Client: Which surface of the target, a DUF4298 domain-containing protein from Moraxella, does this minibinder cover?

Target: MQQKISHYQALYREWLALQADNDKLMANLHRQNAITDELSAFYFNHHGQSDWQRYYEALENGADVDLTTDGEYSVMSQDTLWDMFCDERAFYERLSKFAQNRLHDLNNK

Starting binder: MLSMLIRAFKQNVARIKRSLKDPAKIKKIAAQMLRQLLKSGVKLDEELAELLKRIADSDDPDEILRNIEEFIRKFKEFVEEVESQ

Predicted structure:
């Protein structure tokens, strides 16, 4: 009895500790969504040429801009922002499937 | 994901139309569009994808210009079909 109760108590304590990390994840996702929305408005502009394309063409024409980063790819590289948009969609597709599968399991108990 | 790819392709087609005197630039843009397509996982019409590949792989300016004209025409037809549904 004591050993089993101690085991279940330890599992619950671990579950609670993991919950704090999950709350941080949700906050991070909200911040990432806001960042993506701003970067999307820069990349896709609705009227004519996007701001991203205008800047990219200026760089091709020799505009003197410091593109130094802290090790990440430049947002002015051809593929950086497109790849980010695709990766975010793929992440949410995985997250949605994970959540759907778990809820299905719980509802069938 | 299809609608996001169409938006990007419309922007790149406009960029190509501003660059019709420069086949080397058209080739570079087509290569970028092909990478965007492959990254997105979208199943585009096989003919459209093949045209992008021919342009990206070509060193012949006349072939590049001929194939990009065909791509633009077929892409316009594709978009009109999708948006009319």
């Amino acid at each position: 009895m004591q050993q089993k109760i101690s085991h279940y108590q330890a599992l619950y304590r671990e579950w609670l500790a993991l919950q704090a990390d999950n709350d941080k994840l949700m906050a991070n996702l909200h911040r990432q969504n806001a960042i993506t929305d701003e970067l999307s408005a820069f990349y896709f502009n609705h009227h004519g040429q996007s701001d991203w394309q205008r800047y990219y063409e200026a760089l091709e024409n020799g505009a003197d801009v410091d593109l130094t980063t802290d090790g990440e790819y430049s947002v002015m590289s051809q593929d950086t922002l497109w790849d980010m948009f695709c990766d975010e969609r793929a992440f949410y597709e995985r997250l949605s499937k994970f959540a759907q599968n778990r809820l299905h399991d719980l509802n069938n108990k | 994901m299809l609608s996001m790819l169409i938006r990007a392709f419309k922007q790149n087609v406009a960029r190509i139309k501003r660059s019709l005197k420069d086949p080397a630039k058209i080739k570079k843009i087509a290569a970028q569009m092909l990478r965007q397509l492959l990254k997105s996982g979208v199943k585009l019409d096989e003919e459209l994808a093949e045209l992008l590949k021919r342009i990206a792989d070509s060193d012949d300016p006349d072939e590049i210009l001929r194939n990009i004209e065909e791509f633009i025409r077929k892409f316009k037809e594709f978009v009109e079909e999708v948006e009319s549904q």

Consultant: A mostly helical face, with aromatic residues such as Tyr43, Phe44 and Trp82, and acidic ones such as Glu57, Glu60 and Asp87. The binder lays its first two helices across it. All structures and binding effects here are computed predictions, not measurements.

Client: Characterise the effect of Gln32Ser/Gln36Trp, in the binder's second helix.

Consultant: Strongly unfavourable: predicted binding suffers badly. Originally, Gln32 hydrogen-bonds to the backbone of target Gln78, while Gln36 bonds to target Tyr43 and lies against Trp82. The variant cannot be placed reliably, and neither substitution can be singled out.

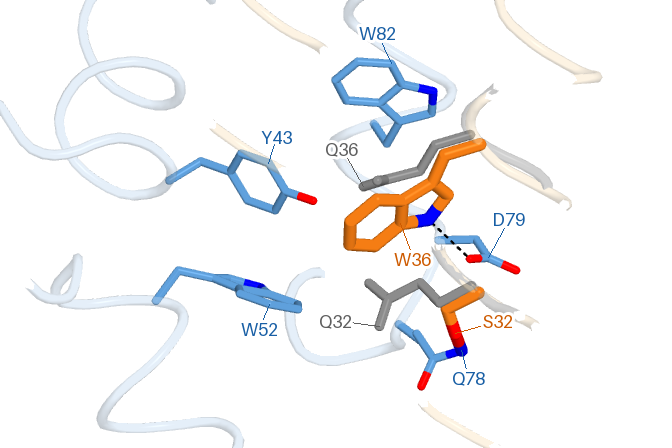
Gln32Ser/Gln36Trp near target Tyr43, Gln78 and Trp82, with old side chains gray, new ones orange and target residues blue. Only one of the repeated predictions is pictured each time, with dashes for its possible hydrogen bonds; the text goes by what most predictions agree on, which may be fewer bonds.

Client: Does Gln32Ala/Gln36Lys hold onto the target as well as the starting design?

Consultant: No, it is predicted to hold on far less well, with no dependable bound arrangement. Losing the glutamines' hydrogen bonds may be responsible, but again both change together.

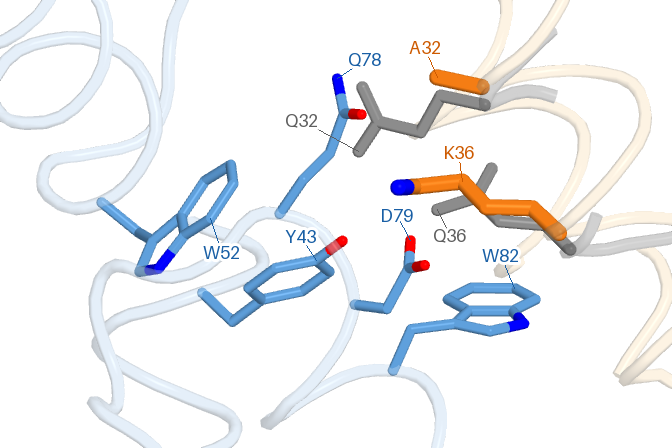
Gln32Ala/Gln36Lys beside target Tyr43, Gln78 and Trp82.

Client: Does Lys39Trp, further along that helix, leave binding unchanged?

Consultant: No, computed binding goes down. Lysine rests on target Trp82, Asp83 and Cys86 and forms a salt bridge with Asp87. Tryptophan hydrogen-bonds to Asp87 and the Asp83 backbone, which apparently cannot replace the charge pairing and the Trp82 contact.

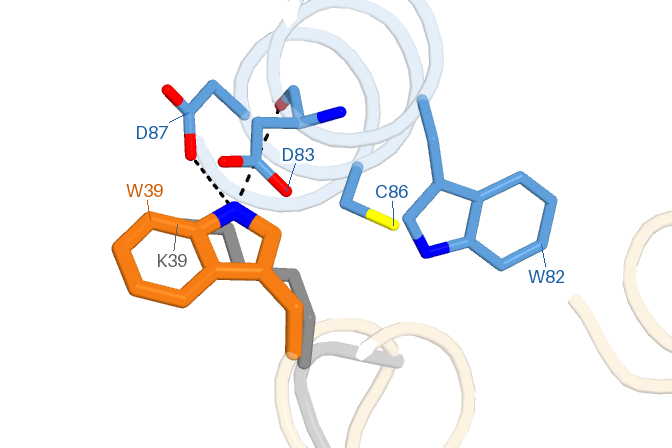
Lys39Trp with target Trp82, Asp83, Cys86 and Asp87.

Client: What is the effect of Lys25Glu/Gln36Glu, both in the second helix?

Consultant: Very unfavourable in the prediction, with no reliable placement. An acid replaces the lysine paired with target Glu60, and another replaces the neutral amide beside target Trp82. Either could be costly.

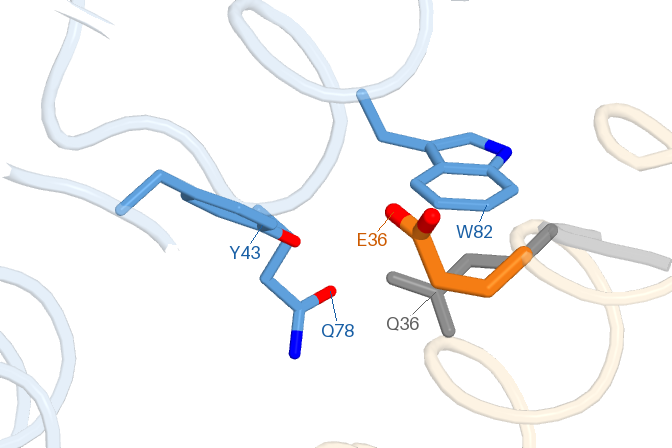
Gln36Glu overlaid on the earlier design's pose, near target Tyr43, Gln78 and Trp82.

Client: Does Met1Arg, in the binder's opening loop, hold on as well as before?

Consultant: No, its modelled grip is weaker. Methionine touches target Trp82, Cys86 and Arg89. Arginine gains a salt bridge to target Glu93, but leaves Trp82 and Cys86 and sits near Arg89, which probably repels it. Binder Asn12 also loses its bond to target Gln53.

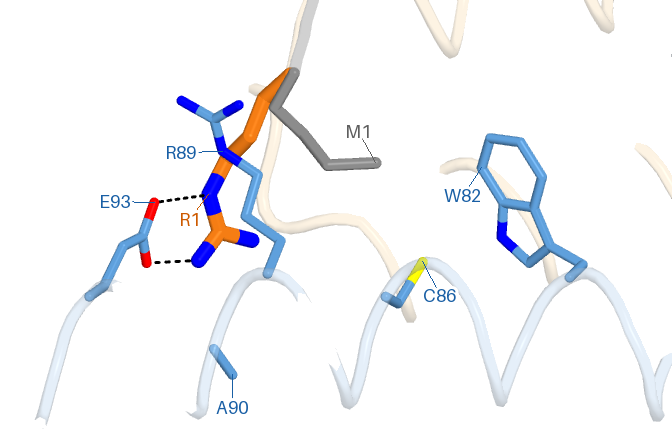
Met1Arg among target Trp82, Cys86, Arg89 and Glu93.

Client: Is binding unchanged by Arg7Asn, in the first helix?

Consultant: Yes, it is predicted to be about the same. Both side chains lean on target Phe44, and a hydrogen bond to target His46 gives way to one with the Asn45 backbone. Binder Gln11 shifts from target Tyr43, Phe44 and Gln53 to Ser50. These trades seem to balance, and the substitution is not kept.

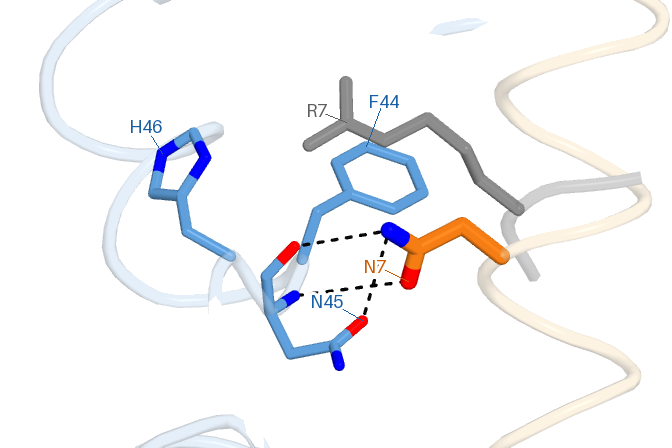
Arg7Asn beside target Phe44, Asn45 and His46.

Client: How does Asn12Gly/Arg15Glu, in the same helix, affect binding?

Consultant: Unfavourably: computed binding suffers. Glycine gives up Asn12's hydrogen bond to target Gln53. Glu15 bonds there instead, but loses arginine's salt bridge to target Glu60 and approaches the like-charged Glu57, which binder Lys25 now pairs with. Repulsion or glycine's poor fit for helices could contribute.

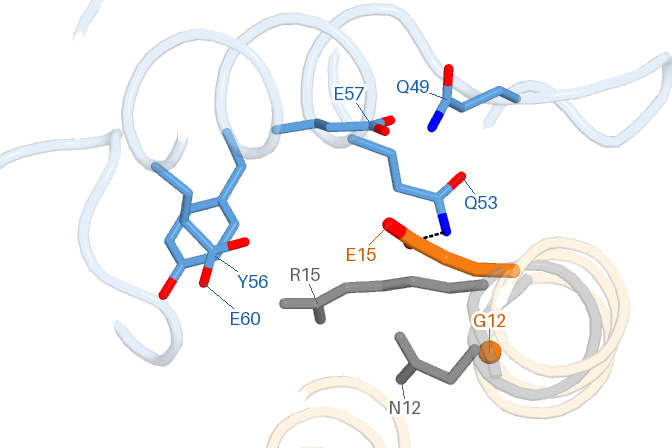
Asn12Gly/Arg15Glu facing target Gln53, Tyr56, Glu57 and Glu60.

Client: Does Ala8Tyr/Lys25Tyr, spanning both helices, hold on equally well?

Consultant: No, it is expected to hold far less well, and its position is uncertain. Tyrosine may be too large where Ala8 fits against target Trp82, while replacing Lys25 removes a charge partner for target Glu60. The effects cannot be separated.

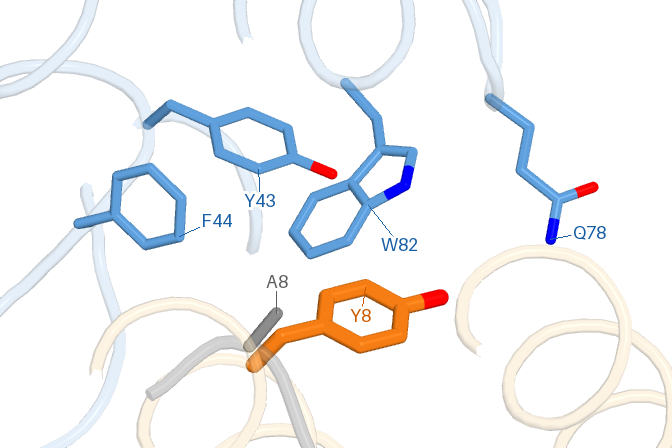
Ala8Tyr near target Tyr43, Phe44 and Trp82.

Client: Does Lys39Glu leave binding as it is?

Consultant: No, predicted binding drops sharply, and no trustworthy complex emerges. Glutamate puts a negative charge where lysine meets target Asp83 and Asp87. Repulsion would explain why it fares worse than neutral tryptophan.

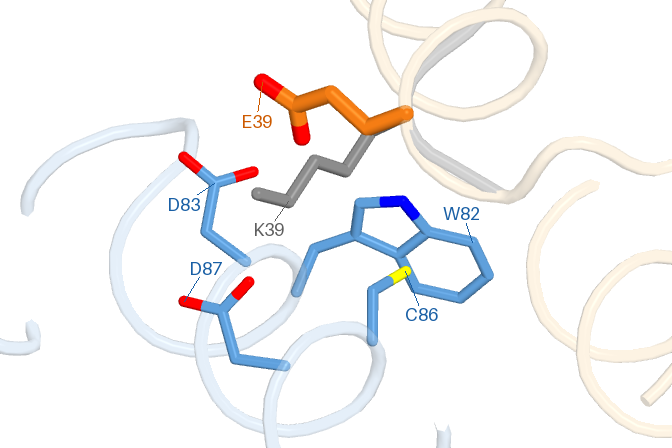
Lys39Glu overlaid on the earlier design's pose, beside target Asp83 and Asp87.

Client: Characterise the effect of Arg15His.

Consultant: Favourable: predicted binding improves. Arginine lies on target Tyr56 and pairs with Glu60. Histidine keeps the Tyr56 contact, hydrogen-bonds to Gln53 and Glu60, and nestles against Gln53 and Glu57. Its compact polar ring seems to suit this patch, although binder Gln11 and Asn12 lose their bonds to Gln53. This becomes the best design so far, and the new basis for comparison.

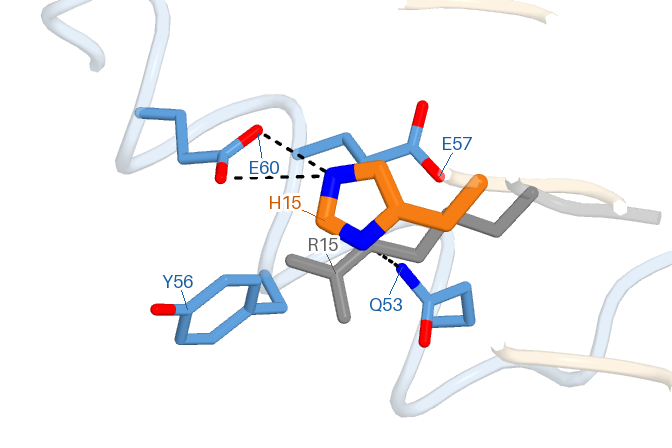
Arg15His among target Gln53, Tyr56, Glu57 and Glu60.

Client: With Gln32Ala added, does that design hold on as well?

Consultant: Yes, about as well in the model, though the substitution is not kept. Glutamine hydrogen-bonds to target Gln78, whereas alanine only grazes it, so those bonds look dispensable. That points suspicion at position 36 in the earlier paired glutamine substitutions.

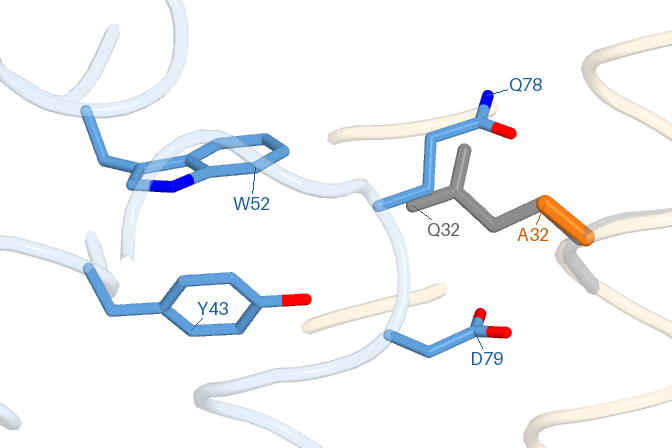
Gln32Ala near target Gln78 and Asp79.

Client: Does His15Tyr leave binding unchanged?

Consultant: No, modelled binding falls. Tyrosine still touches target Tyr56 and Glu57 and bonds to Glu60, but loses Gln53. A new salt bridge from binder Lys28 to target Glu60 does not appear to compensate.

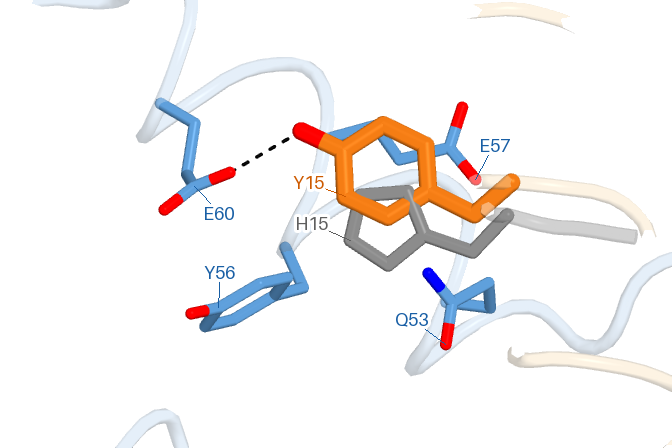
His15Tyr with target Gln53, Tyr56, Glu57 and Glu60.

Client: What does Met4Trp/His15Tyr, in the first helix, do to binding?

Consultant: The predicted effect is unfavourable. Tyr15 again loses target Gln53, and Trp4 keeps methionine's contacts with target Trp82 and Phe85 but not Phe44. Since His15Tyr alone is already a setback, tryptophan's share is unclear.

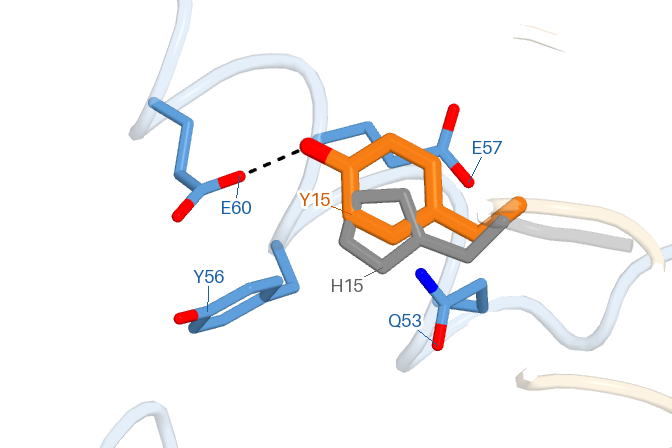
His15Tyr in the paired design, near target Gln53, Tyr56 and Glu60.

Client: Does Arg18Tyr, later in that helix, hold on as well as the best design so far?

Consultant: No, its computed hold is much weaker. Arginine's salt bridge to target Glu57 disappears, and tyrosine finds no lasting partner. Binder His15 also loses its bonds to target Gln53 and Glu60 and its Tyr56 contact, despite new salt bridges from binder Lys25 and Lys28. Arg18 may steady this whole region.

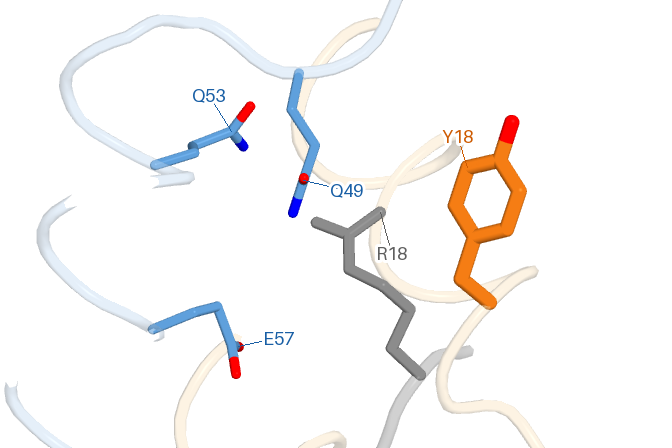
Arg18Tyr beside target Gln49, Gln53 and Glu57.

Client: Is binding the same with Leu5Gln, early in the first helix?

Consultant: No, it is predicted to go down. Both residues touch target Trp82, but a polar amide probably suits that ring less than leucine's hydrocarbon does. Binder Arg35 also stops resting against target Asp79.

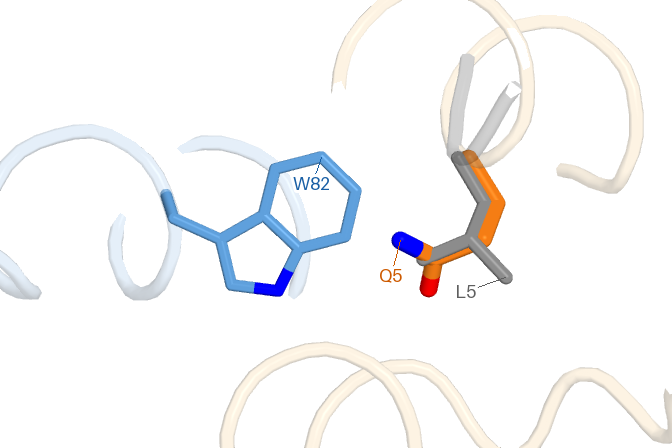
Leu5Gln next to target Trp82.

Client: How would you characterise Gln36Ser?

Consultant: Strongly unfavourable: modelled binding suffers greatly, with no convincing placement. Serine is probably too short to bond to target Tyr43 while lying against Trp82 as glutamine does. Here the loss traces to position 36 alone.

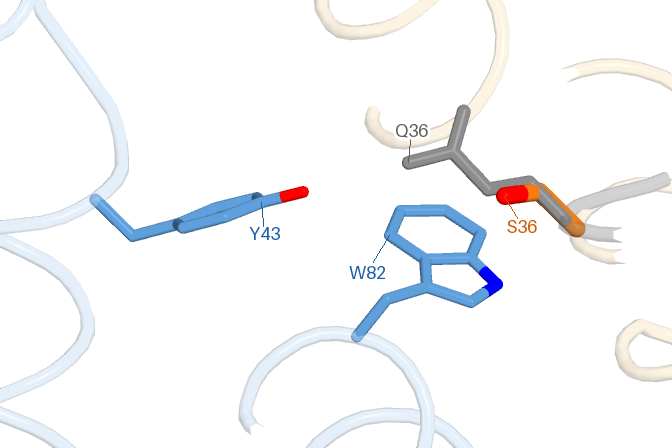
Gln36Ser with target Tyr43 and Trp82.

Client: Does Met1Trp/His15Asn hold on as well as before?

Consultant: No, far less well by prediction. It replaces the methionine against target Trp82 and Arg89, and the histidine linking target Gln53 and Glu60. The resulting complex is too uncertain to show which matters more.

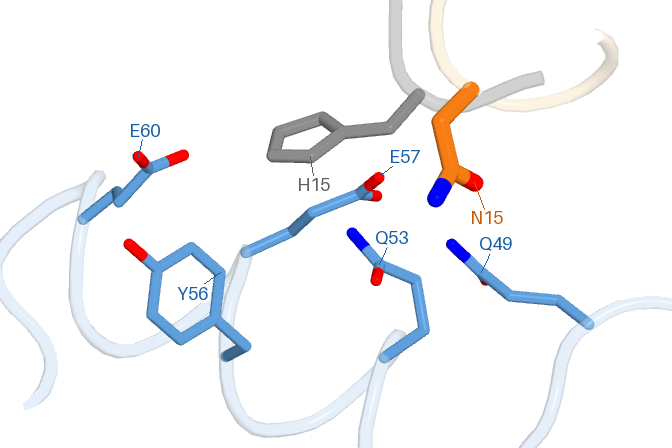
His15Asn near target Gln53, Tyr56, Glu57 and Glu60.

Client: Does Ile16Val/Lys25Arg leave binding unchanged?

Consultant: No, predicted binding goes up, and both substitutions join the best design so far. Lys25 merely touches target Glu60 in the preceding best, whereas arginine forms a salt bridge with it and hydrogen-bonds to its backbone and to target Asn61. Arginine's broad charged tip is the likelier cause, since position 16, in the first helix, has no stable target contact either way. Still, neither substitution is isolated.

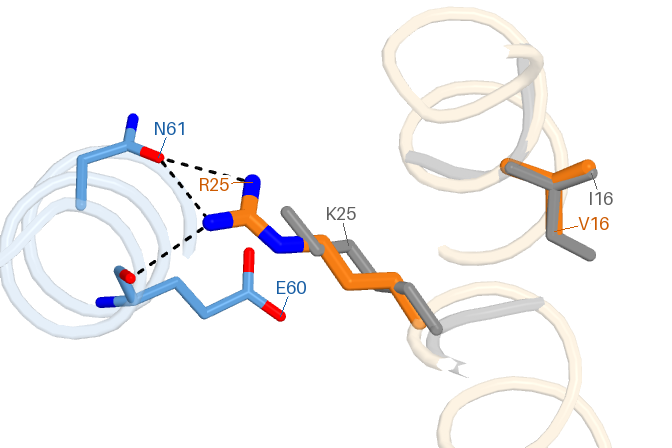
Ile16Val/Lys25Arg with target Glu60 and Asn61.

Client: Characterise the effect of Gln11Gly/Gln36Lys on that design.

Consultant: Very unfavourable: computed binding suffers heavily. Glycine loses Gln11's bond to the target Tyr43 backbone and its contact with Phe44. Lys36 stays against target Trp82 and keeps the backbone hydrogen bond, but no longer bonds to Tyr43. Releasing Tyr43 is a plausible cause, to which either substitution could contribute.

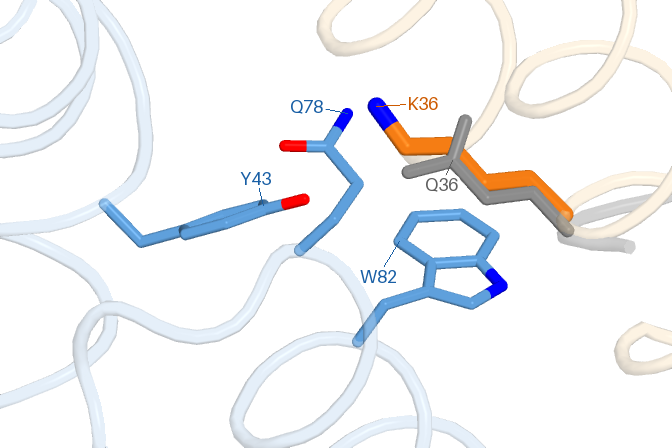
Gln36Lys beside target Tyr43, Gln78 and Trp82.

Client: Which design is best overall?

Consultant: Arg15His/Ile16Val/Lys25Arg, predicted to bind far better than the start, with a confidently modelled interface.

Its sequence: MLSMLIRAFKQNVAHVKRSLKDPARIKKIAAQMLRQLLKSGVKLDEELAELLKRIADSDDPDEILRNIEEFIRKFKEFVEEVESQ

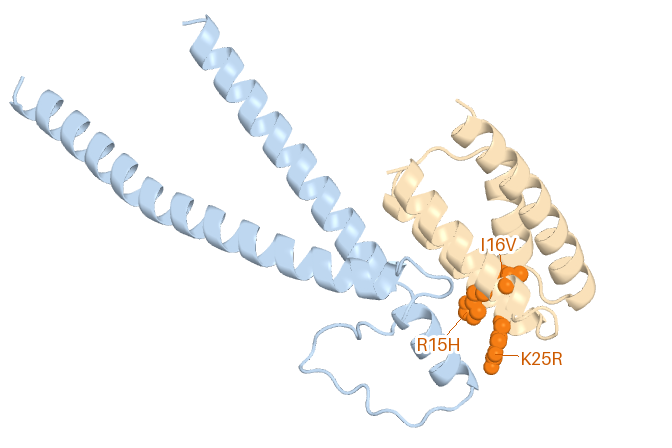
The final complex, with the target pale blue, the binder pale orange and the Arg15His/Ile16Val/Lys25Arg side chains as orange spheres.

Client: What does this target want from a binder?

Consultant: The predictions favour nonpolar cover around target Trp82, supplied by binder Met1, Met4, Leu5 and Ala8, with binder Gln36 and probably Gln11 hydrogen-bonding to target Tyr43. They favour positive side chains facing the target's acids: Arg18 for Glu57, Lys39 for Asp87 and probably Arg25 for Glu60. At binder position 15 they prefer histidine, which reaches both target Gln53 and Glu60, over arginine or tyrosine. Binder positions 7 and 32 look more forgiving, accepting asparagine and alanine respectively.

They argue against replacing Gln36, removing the positive charge at 18 or 39, or putting polar side chains at 1 or 5. Acids at 15 or 25 and large rings at 1, 4 or 8 also look risky, though that evidence comes only from paired substitutions.